A binder for this site on the DUF2147 domain-containing protein from Flavobacterium sp. faces a mixed chemical problem: oily side chains lie among charged ones, and covering the former risks stripping water from the latter.

The target sequence is MEKINITLMVFCVSFLMQAQNKSISGIWWNQEKTSRVEVFEENNKIFGKIVWLADNKNKDGSTPRTDYNNPKPELQKNKLIGTRILKNLTWNADEAEWSKGEIYDPKSGKTYSCYAVIQKDGKLFIKGFVLGMTFIGKSTLWTRYQ

The starting minibinder, 64 residues long, is QFMSDEEVWDQVEDILEARKNGDDGDSIFGFGDDDDDDDLSPDELRARARRSLAEIMERERRRQ

Folding the sequences together gives this model.
Amino acid sequence: MEKINITLMVFCVSFLMQAQNKSISGIWWNQEKTSRVEVFEENNKIFGKIVWLADNKNKDGSTPRTDYNNPKPELQKNKLIGTRILKNLTWNADEAEWSKGEIYDPKSGKTYSCYAVIQKDGKLFIKGFVLGMTFIGKSTLWTRYQ
Amino acid sequence: QFMSDEEVWDQVEDILEARKNGDDGDSIFGFGDDDDDDDLSPDELRARARRSLAEIMERERRRQ
């Protein structure tokens, strides 16, 4: 009885997490509709990579656009399309959110802590913040791409 | 993973500047008009951040 109840509980938690990770997965418009980001699960964590840019040119006109402001010089020549800008988000059932993740801003070259929530209207709310200080942060709303 | 004080404060000032001026167009992250519910001034936010950072640094010191 006790062993069966523990096994059923672990299975139910795993199943519910997988359902949530499927719900956030897919392609999203950023708020300005200047990029599309593919959100996906890898190793029970949520990631997001750029899959489309409205402007795929560097400031000097060269193509493709690169991760030019990356703080690591060896990454500055990498294509911006394919760059992972969301990393390591983990479902938190108690708060009904994905948390403990990071969001990378290629414009500034900075990486912030982040959490994400799917709102009732289906938009993806994402907040980037400094370290553990969510009150020092900035947010965005992404919309699902058809 | 421990950020230096300089890195932390650089990020804090970037956030405060972005909230003041809004997103200027090239960010993939893309901030909207619905900034946080916080009604604190930038200086009050800095003071709060200074206190929170002190607590974070103390917590990290105890891990080592």

All structures and binding changes here are computed, not measured. Each step makes substitutions in the current lead, the best binder so far.

Is the variant with arginine 19 to methionine, aspartate 26 to glutamate and aspartate 38 to proline a poorer binder than the starting design? Yes, it is predicted to be poorer. In the binder's first helix, Arg19 had hydrogen-bonded to the backbone of target Phe135, which methionine's side chain cannot do. In the loops, Asp26 had touched target Lys107, while Asp38 had no steady partner. The variant cannot be placed reliably, so the cause stays uncertain.

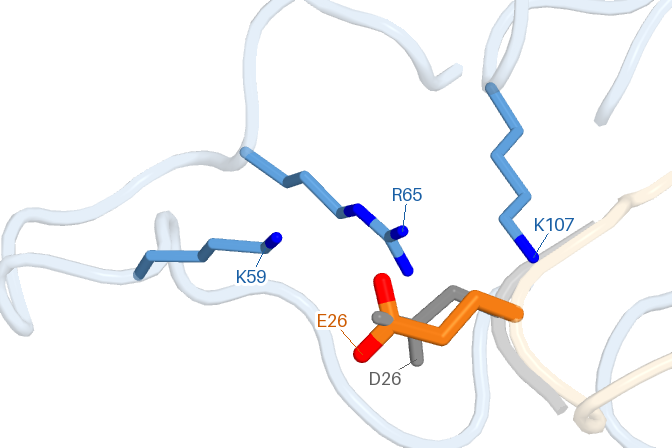
Aspartate 26 to glutamate near target Lys59, Arg65 and Lys107, with old side chains gray, new ones orange and target residues blue. The close-ups each come from a single predicted structure, whose polar contacts are dashed; only those that persist from model to model count as bonds in the text.

Do serine 27 to aspartate and aspartate 36 to glutamate raise binding? They don't; predicted binding is about flat. Ser27 only grazed the target, whereas Asp27 forms a salt bridge with target Arg65 and a backbone hydrogen bond to Thr34. Nearness to target Asp55 and the loss of binder Asp24's bridge to Lys107 may offset this. Glu36 finds no steady partner, and neither substitution is kept.

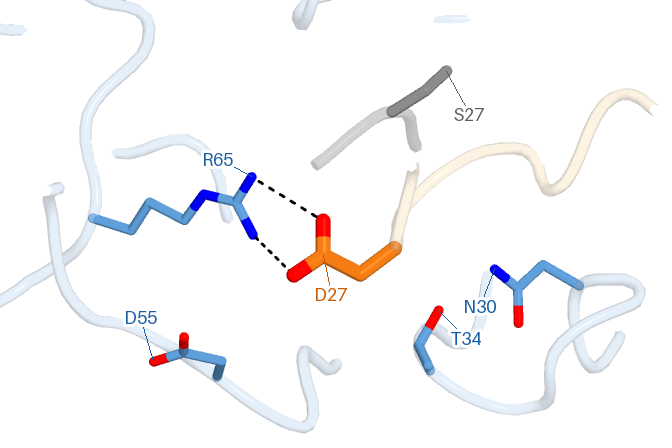
Serine 27 to aspartate, old binder overlaid on the new pose, with target Asn30, Thr34, Asp55 and Arg65.

Would aspartate 33 to valine compromise the binder's hold? Unlikely; the modelled hold stays about the same. This strand position skims target Gln31 before and Ser139 after, offering little to gain or lose. The starting design stays.

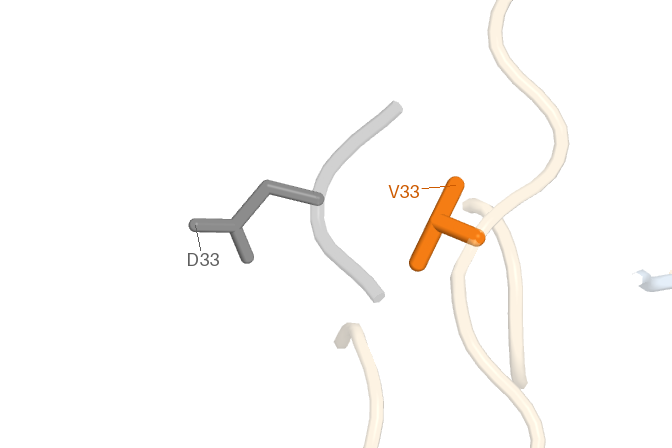
Aspartate 33 to valine, old binder overlaid on the new pose, with no target residue near enough to draw.

Is the variant with serine 27 to aspartate, phenylalanine 29 to leucine and phenylalanine 31 to leucine a poorer binder? No, it is predicted to be better. Asp27 again pairs with target Arg65. Phe29 lay against target Ile103 and Thr140; Leu29 nestles among Ile85, Ile103, Pro106 and Trp142. Leu31 retains target Lys138 and Ser139 and adds Ile103, Asp105 and Thr140. Leucines may fit here better than flat rings, though this step cannot divide the credit. All three enter the current lead.

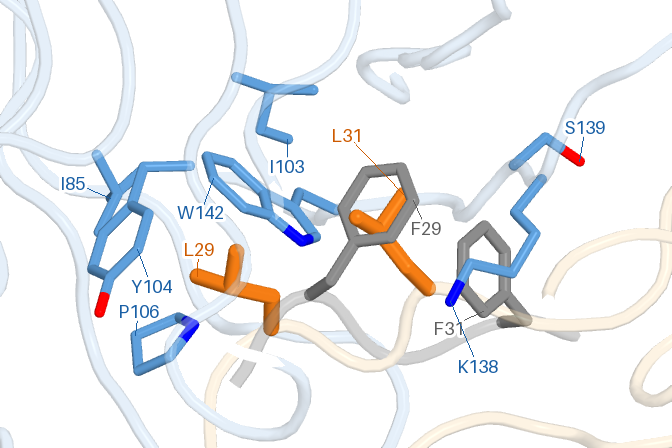
Phenylalanines 29 and 31 to leucine, with target Ile85, Ile103, Pro106, Lys138, Ser139 and Trp142.

Do isoleucine 15 to serine, aspartate 34 to glutamate and isoleucine 56 to methionine raise binding? They don't; they lower it sharply in the prediction. Helical Ile15 had covered target Tyr112 and Ile136, a job ill suited to small, polar serine. Asp34 had bonded to target Lys127 and Ser139, and Ile56 had met Leu131. With no trustworthy pose for the variant, blame cannot be assigned.

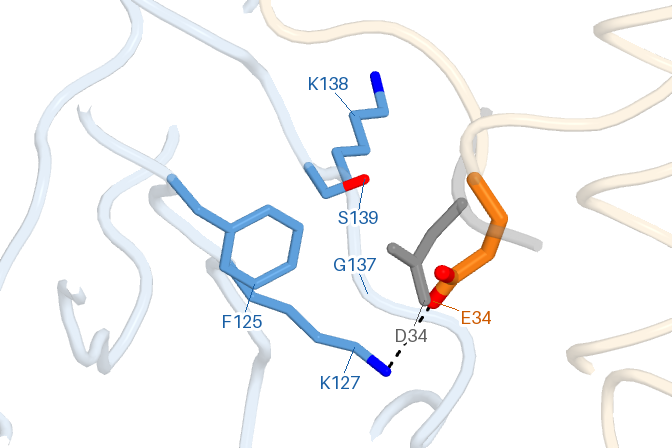
Aspartate 34 to glutamate, with target Phe125, Lys127, Gly137, Lys138 and Ser139.

Would glutamine 1 to histidine, aspartate 26 to glutamine and leucine 31 to lysine compromise the hold? Yes, the prediction is a severe loss. Gln1 had no steady contact, and Asp26 lay against target Lys107. Lysine brings positive charge where Leu31 met target Ile103 and Lys138, a plausible mismatch, but the new pose is too uncertain to confirm it.

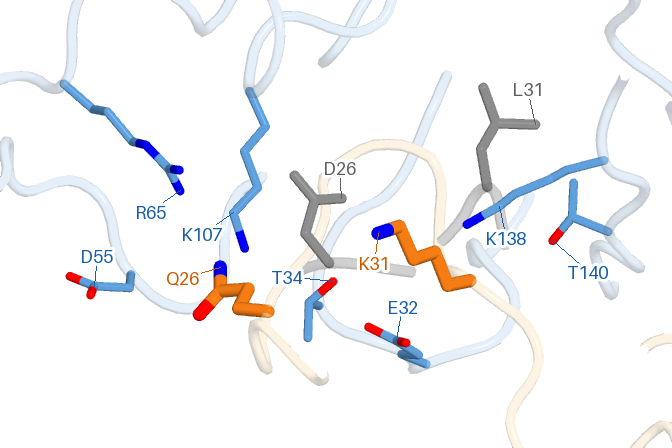
Leucine 31 to lysine and aspartate 26 to glutamine, with target Arg65, Lys107, Lys138 and Thr140.

Is aspartate 33 to valine, now made in the current lead, bad for binding? No, predicted binding improves, and the substitution is kept. Asp33 brushed target Ser139, and Val33 only brushes Gly137 and Lys138, so contacts do not explain the gain. Valine may favor the strand shape, although it made no difference in the starting design.

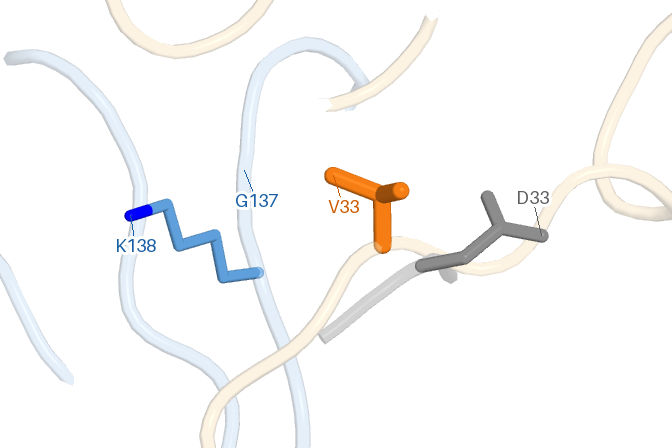
Aspartate 33 to valine, with target Gly137 and Lys138.

Does leucine 29 to phenylalanine raise binding? It doesn't; computed binding falls steeply. The ring touches target Ile103 and Asp105 but gives up Ile85, Pro106 and Trp142, along with the backbone hydrogen bonds to Thr140 and Trp142. This lone reversal suggests that the pocket prefers leucine's branched shape.

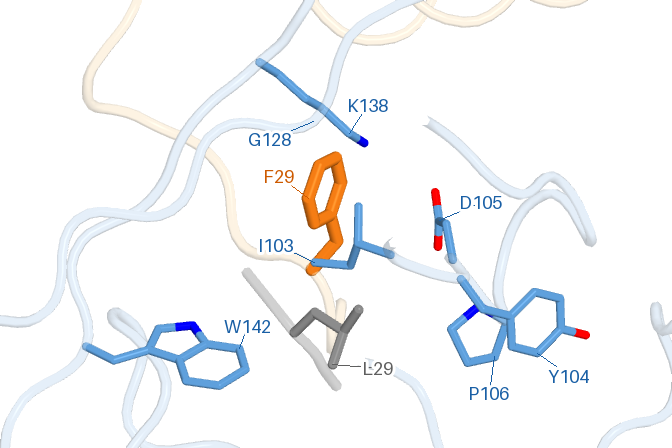
Leucine 29 to phenylalanine, with target Ile103, Asp105, Pro106 and Trp142.

Would leucine 31 to phenylalanine and leucine 45 to phenylalanine compromise the hold? Yes, the modelled hold weakens greatly. Phe31 keeps most of leucine's neighbors but loses target Asp105, while binder Leu29 slips off Pro106. In the second helix, Phe45 meets target Ile136 just as leucine did. Extra bulk may unsettle the loop, but either ring could be responsible.

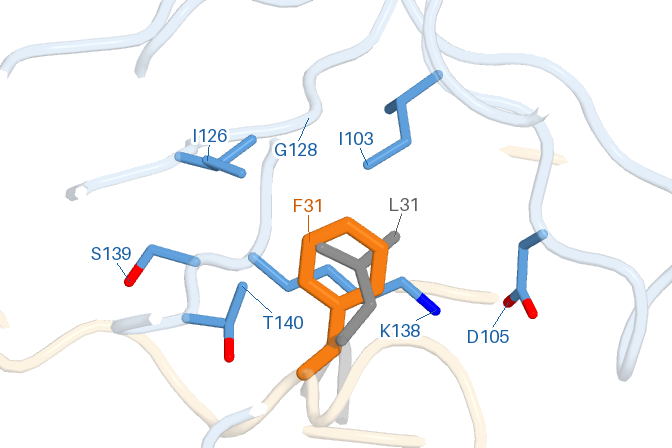
Leucine 31 to phenylalanine, with target Ile103, Asp105, Lys138, Ser139 and Thr140.

Is the variant with aspartate 27 to alanine and leucine 29 to alanine a poorer binder? Yes, far poorer by prediction. Ala27 retains its backbone hydrogen bonds but cannot pair with target Arg65. Ala29 still bonds to Trp142 through its backbone, yet loses all of leucine's packing. Backbone bonds alone seem insufficient here.

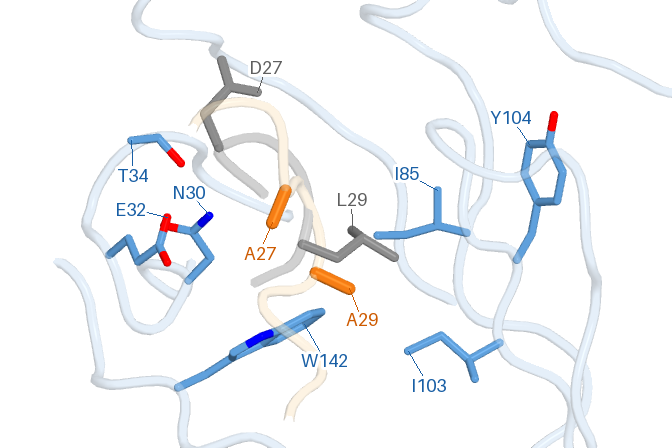
Aspartate 27 and leucine 29 to alanine, with target Asn30, Thr34, Ile85, Ile103 and Trp142.

Do aspartate 14 to glutamate and leucine 31 to alanine raise binding? They don't; they are predicted to lower it. Glu14 still touches target Lys110 but loses aspartate's salt bridge. Ala31 trades leucine's packing around target Ile103 and Lys138 for backbone hydrogen bonds to Glu32 and Thr140. Either loss could matter.

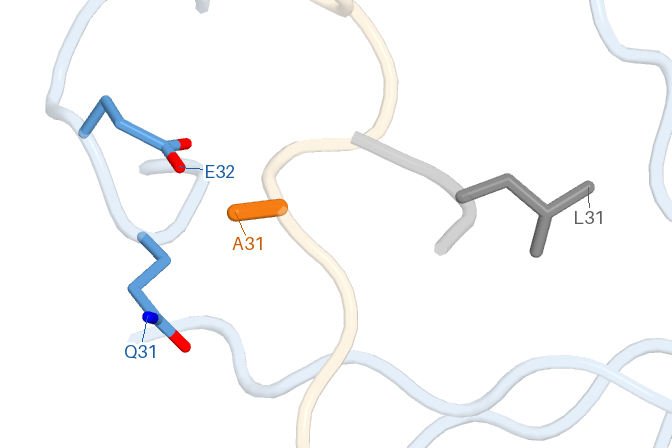
Leucine 31 to alanine, old binder overlaid on the new pose, with target Gln31 and Glu32.

Would aspartate 27 to glycine compromise the hold? Yes, it is expected to loosen it drastically. The backbone bond to target Thr34 survives, but the bond to Asn30 and the Arg65 salt bridge vanish. Glycine may also make the loop floppier.

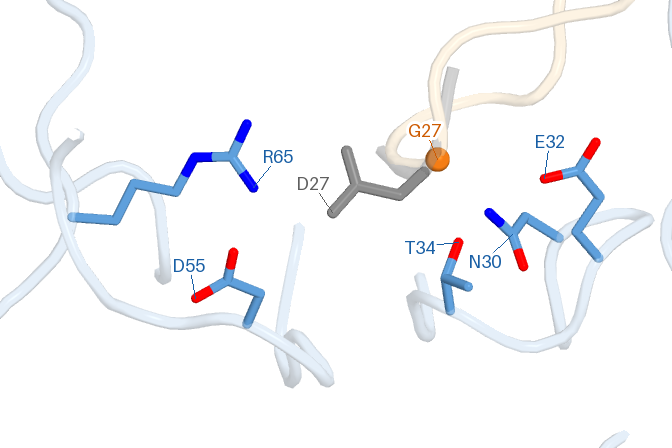
Aspartate 27 to glycine, with target Asn30, Thr34, Asp55 and Arg65.

Is the aspartate 36 to glutamate variant a poorer binder? No, it is computed to be roughly equivalent and is not kept. Asp36 had no steady partner, while the longer glutamate reaches target Lys127. This salt bridge may barely repay the cost of displacing water.

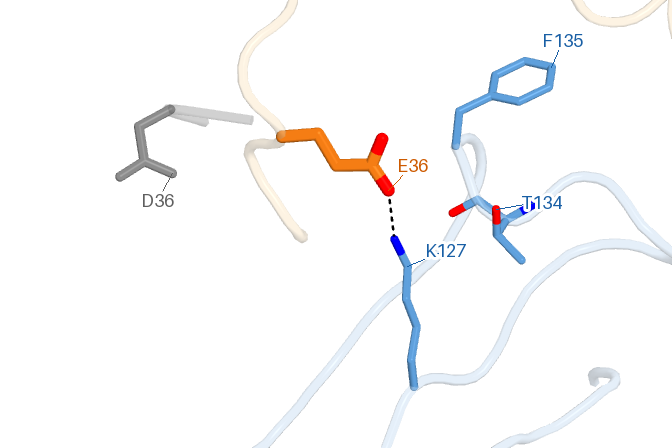
Aspartate 36 to glutamate, old binder overlaid on the new pose, with target Lys127, Thr134 and Phe135.

Does aspartate 27 to serine raise binding? It doesn't; predicted binding drops heavily. Serine loses the bridge to target Arg65 and the backbone bonds to Asn30 and Thr34. Since introducing aspartate brought no clear gain while positions 29 and 31 were phenylalanines, its value may depend on the leucines seating the loop.

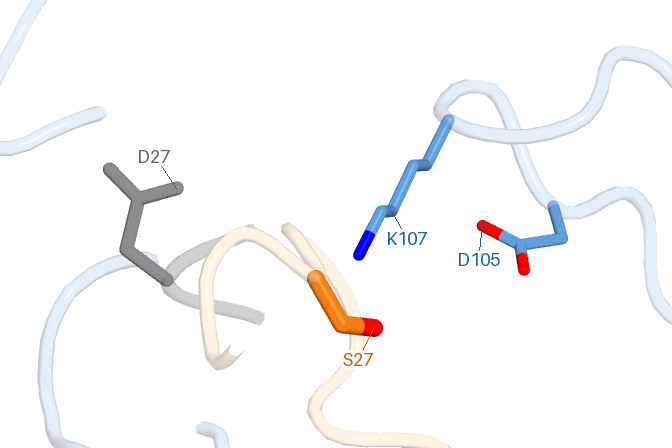
Aspartate 27 to serine, old binder overlaid on the new pose, with target Asp105 and Lys107.

Would glycine 32 to serine and aspartate 35 to valine compromise the hold? Unlikely; the modelled hold tightens. Ser32 preserves glycine's backbone pairing with target Ser139. Asp35 had no steady partner, whereas Val35 rests on target Ile136, and binder Asp34 gains a backbone bond to Lys127. Added nonpolar contact and a firmer strand may both contribute. The pair joins the current lead.

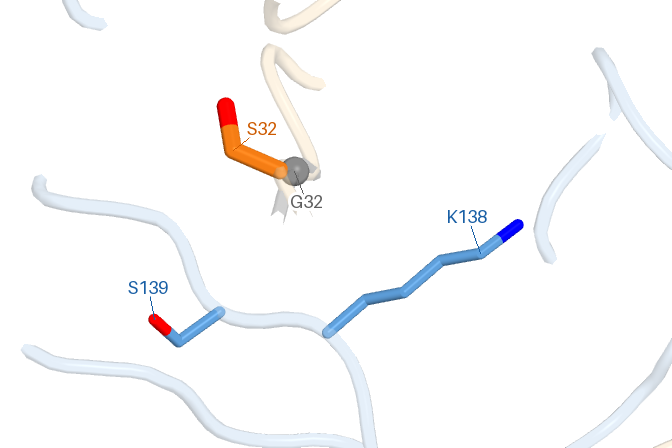
Glycine 32 to serine, with target Lys138 and Ser139.

Is the variant with isoleucine 28 to valine, leucine 31 to methionine and isoleucine 56 to leucine a poorer binder? Yes, it is predicted to be. Val28 gains target Ile50 but loses Arg65 and Leu80. Met31 leaves target Asp105 and extends to Ile126 and Lys127. Leu56 keeps Leu131 but releases Gly132 and Met133. Shape apparently matters even among similarly oily residues.

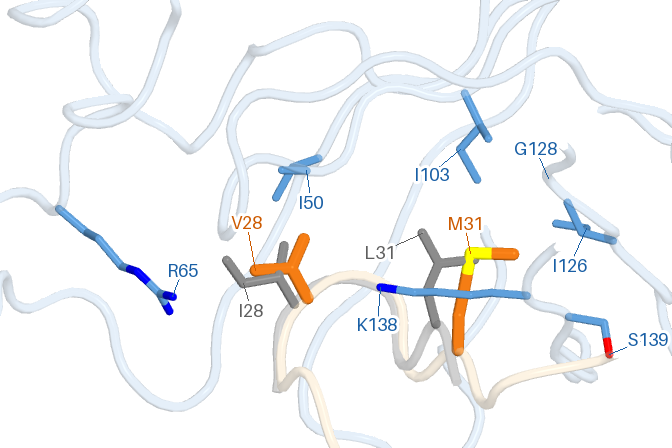
Isoleucine 28 to valine and leucine 31 to methionine, with target Ile50, Arg65, Ile103, Ile126 and Lys138.

Do isoleucine 28 to valine and isoleucine 56 to methionine raise binding? They don't; computed binding declines. Val28 exchanges target Arg65 and Pro106 for Ile50 and Leu53, while Met56 loses Met133. Isoleucine may fit either site better, but neither position is tested alone.

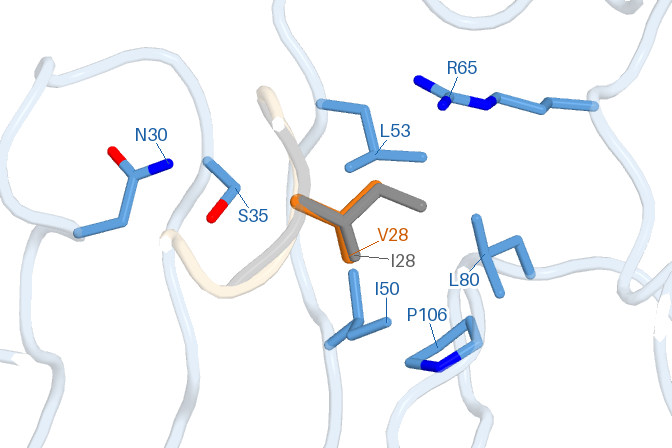
Isoleucine 28 to valine, with target Ile50, Leu53, Arg65, Leu80 and Pro106.

The best design overall carries Asp27, Leu29, Leu31, Ser32, Val33 and Val35. It has a confidently modelled interface and is predicted to bind far better than the start.

Its sequence is QFMSDEEVWDQVEDILEARKNGDDGDDILGLSVDVDDDDLSPDELRARARRSLAEIMERERRRQ

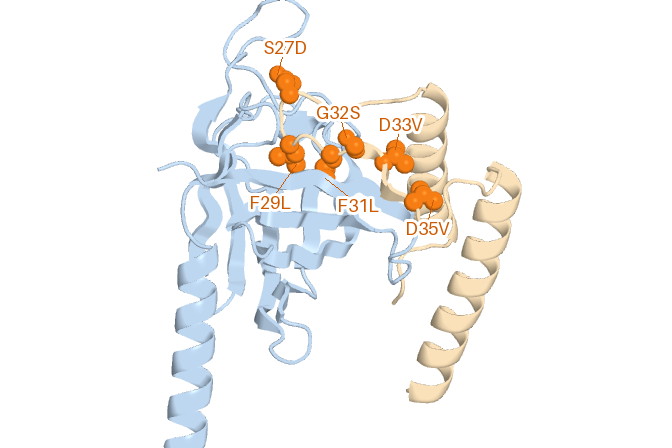
The final complex, with the target pale blue, the binder pale orange and changed side chains as orange spheres.

For this target, the predictions favor a loop anchored by binder Asp27 against target Arg65 and binder Leu29 among target Ile85, Ile103, Pro106 and Trp142. They support Ile28 and Leu31 alongside, though only through combined substitutions. The binder's following strand pairs with the target's backbone, with Ser32, Val33, Asp34 facing target Lys127, and Val35 on target Ile136. On the helices, the favored design retains nonpolar Ile15 over target Tyr112 and Ile56 by target Leu131 and Met133.

The predictions argue against removing the acid at binder position 27 or putting phenylalanine at 29. More tentatively, they disfavor alanine at 29, an aromatic, tiny or positively charged residue at 31, and shortening Ile28 or Ile15.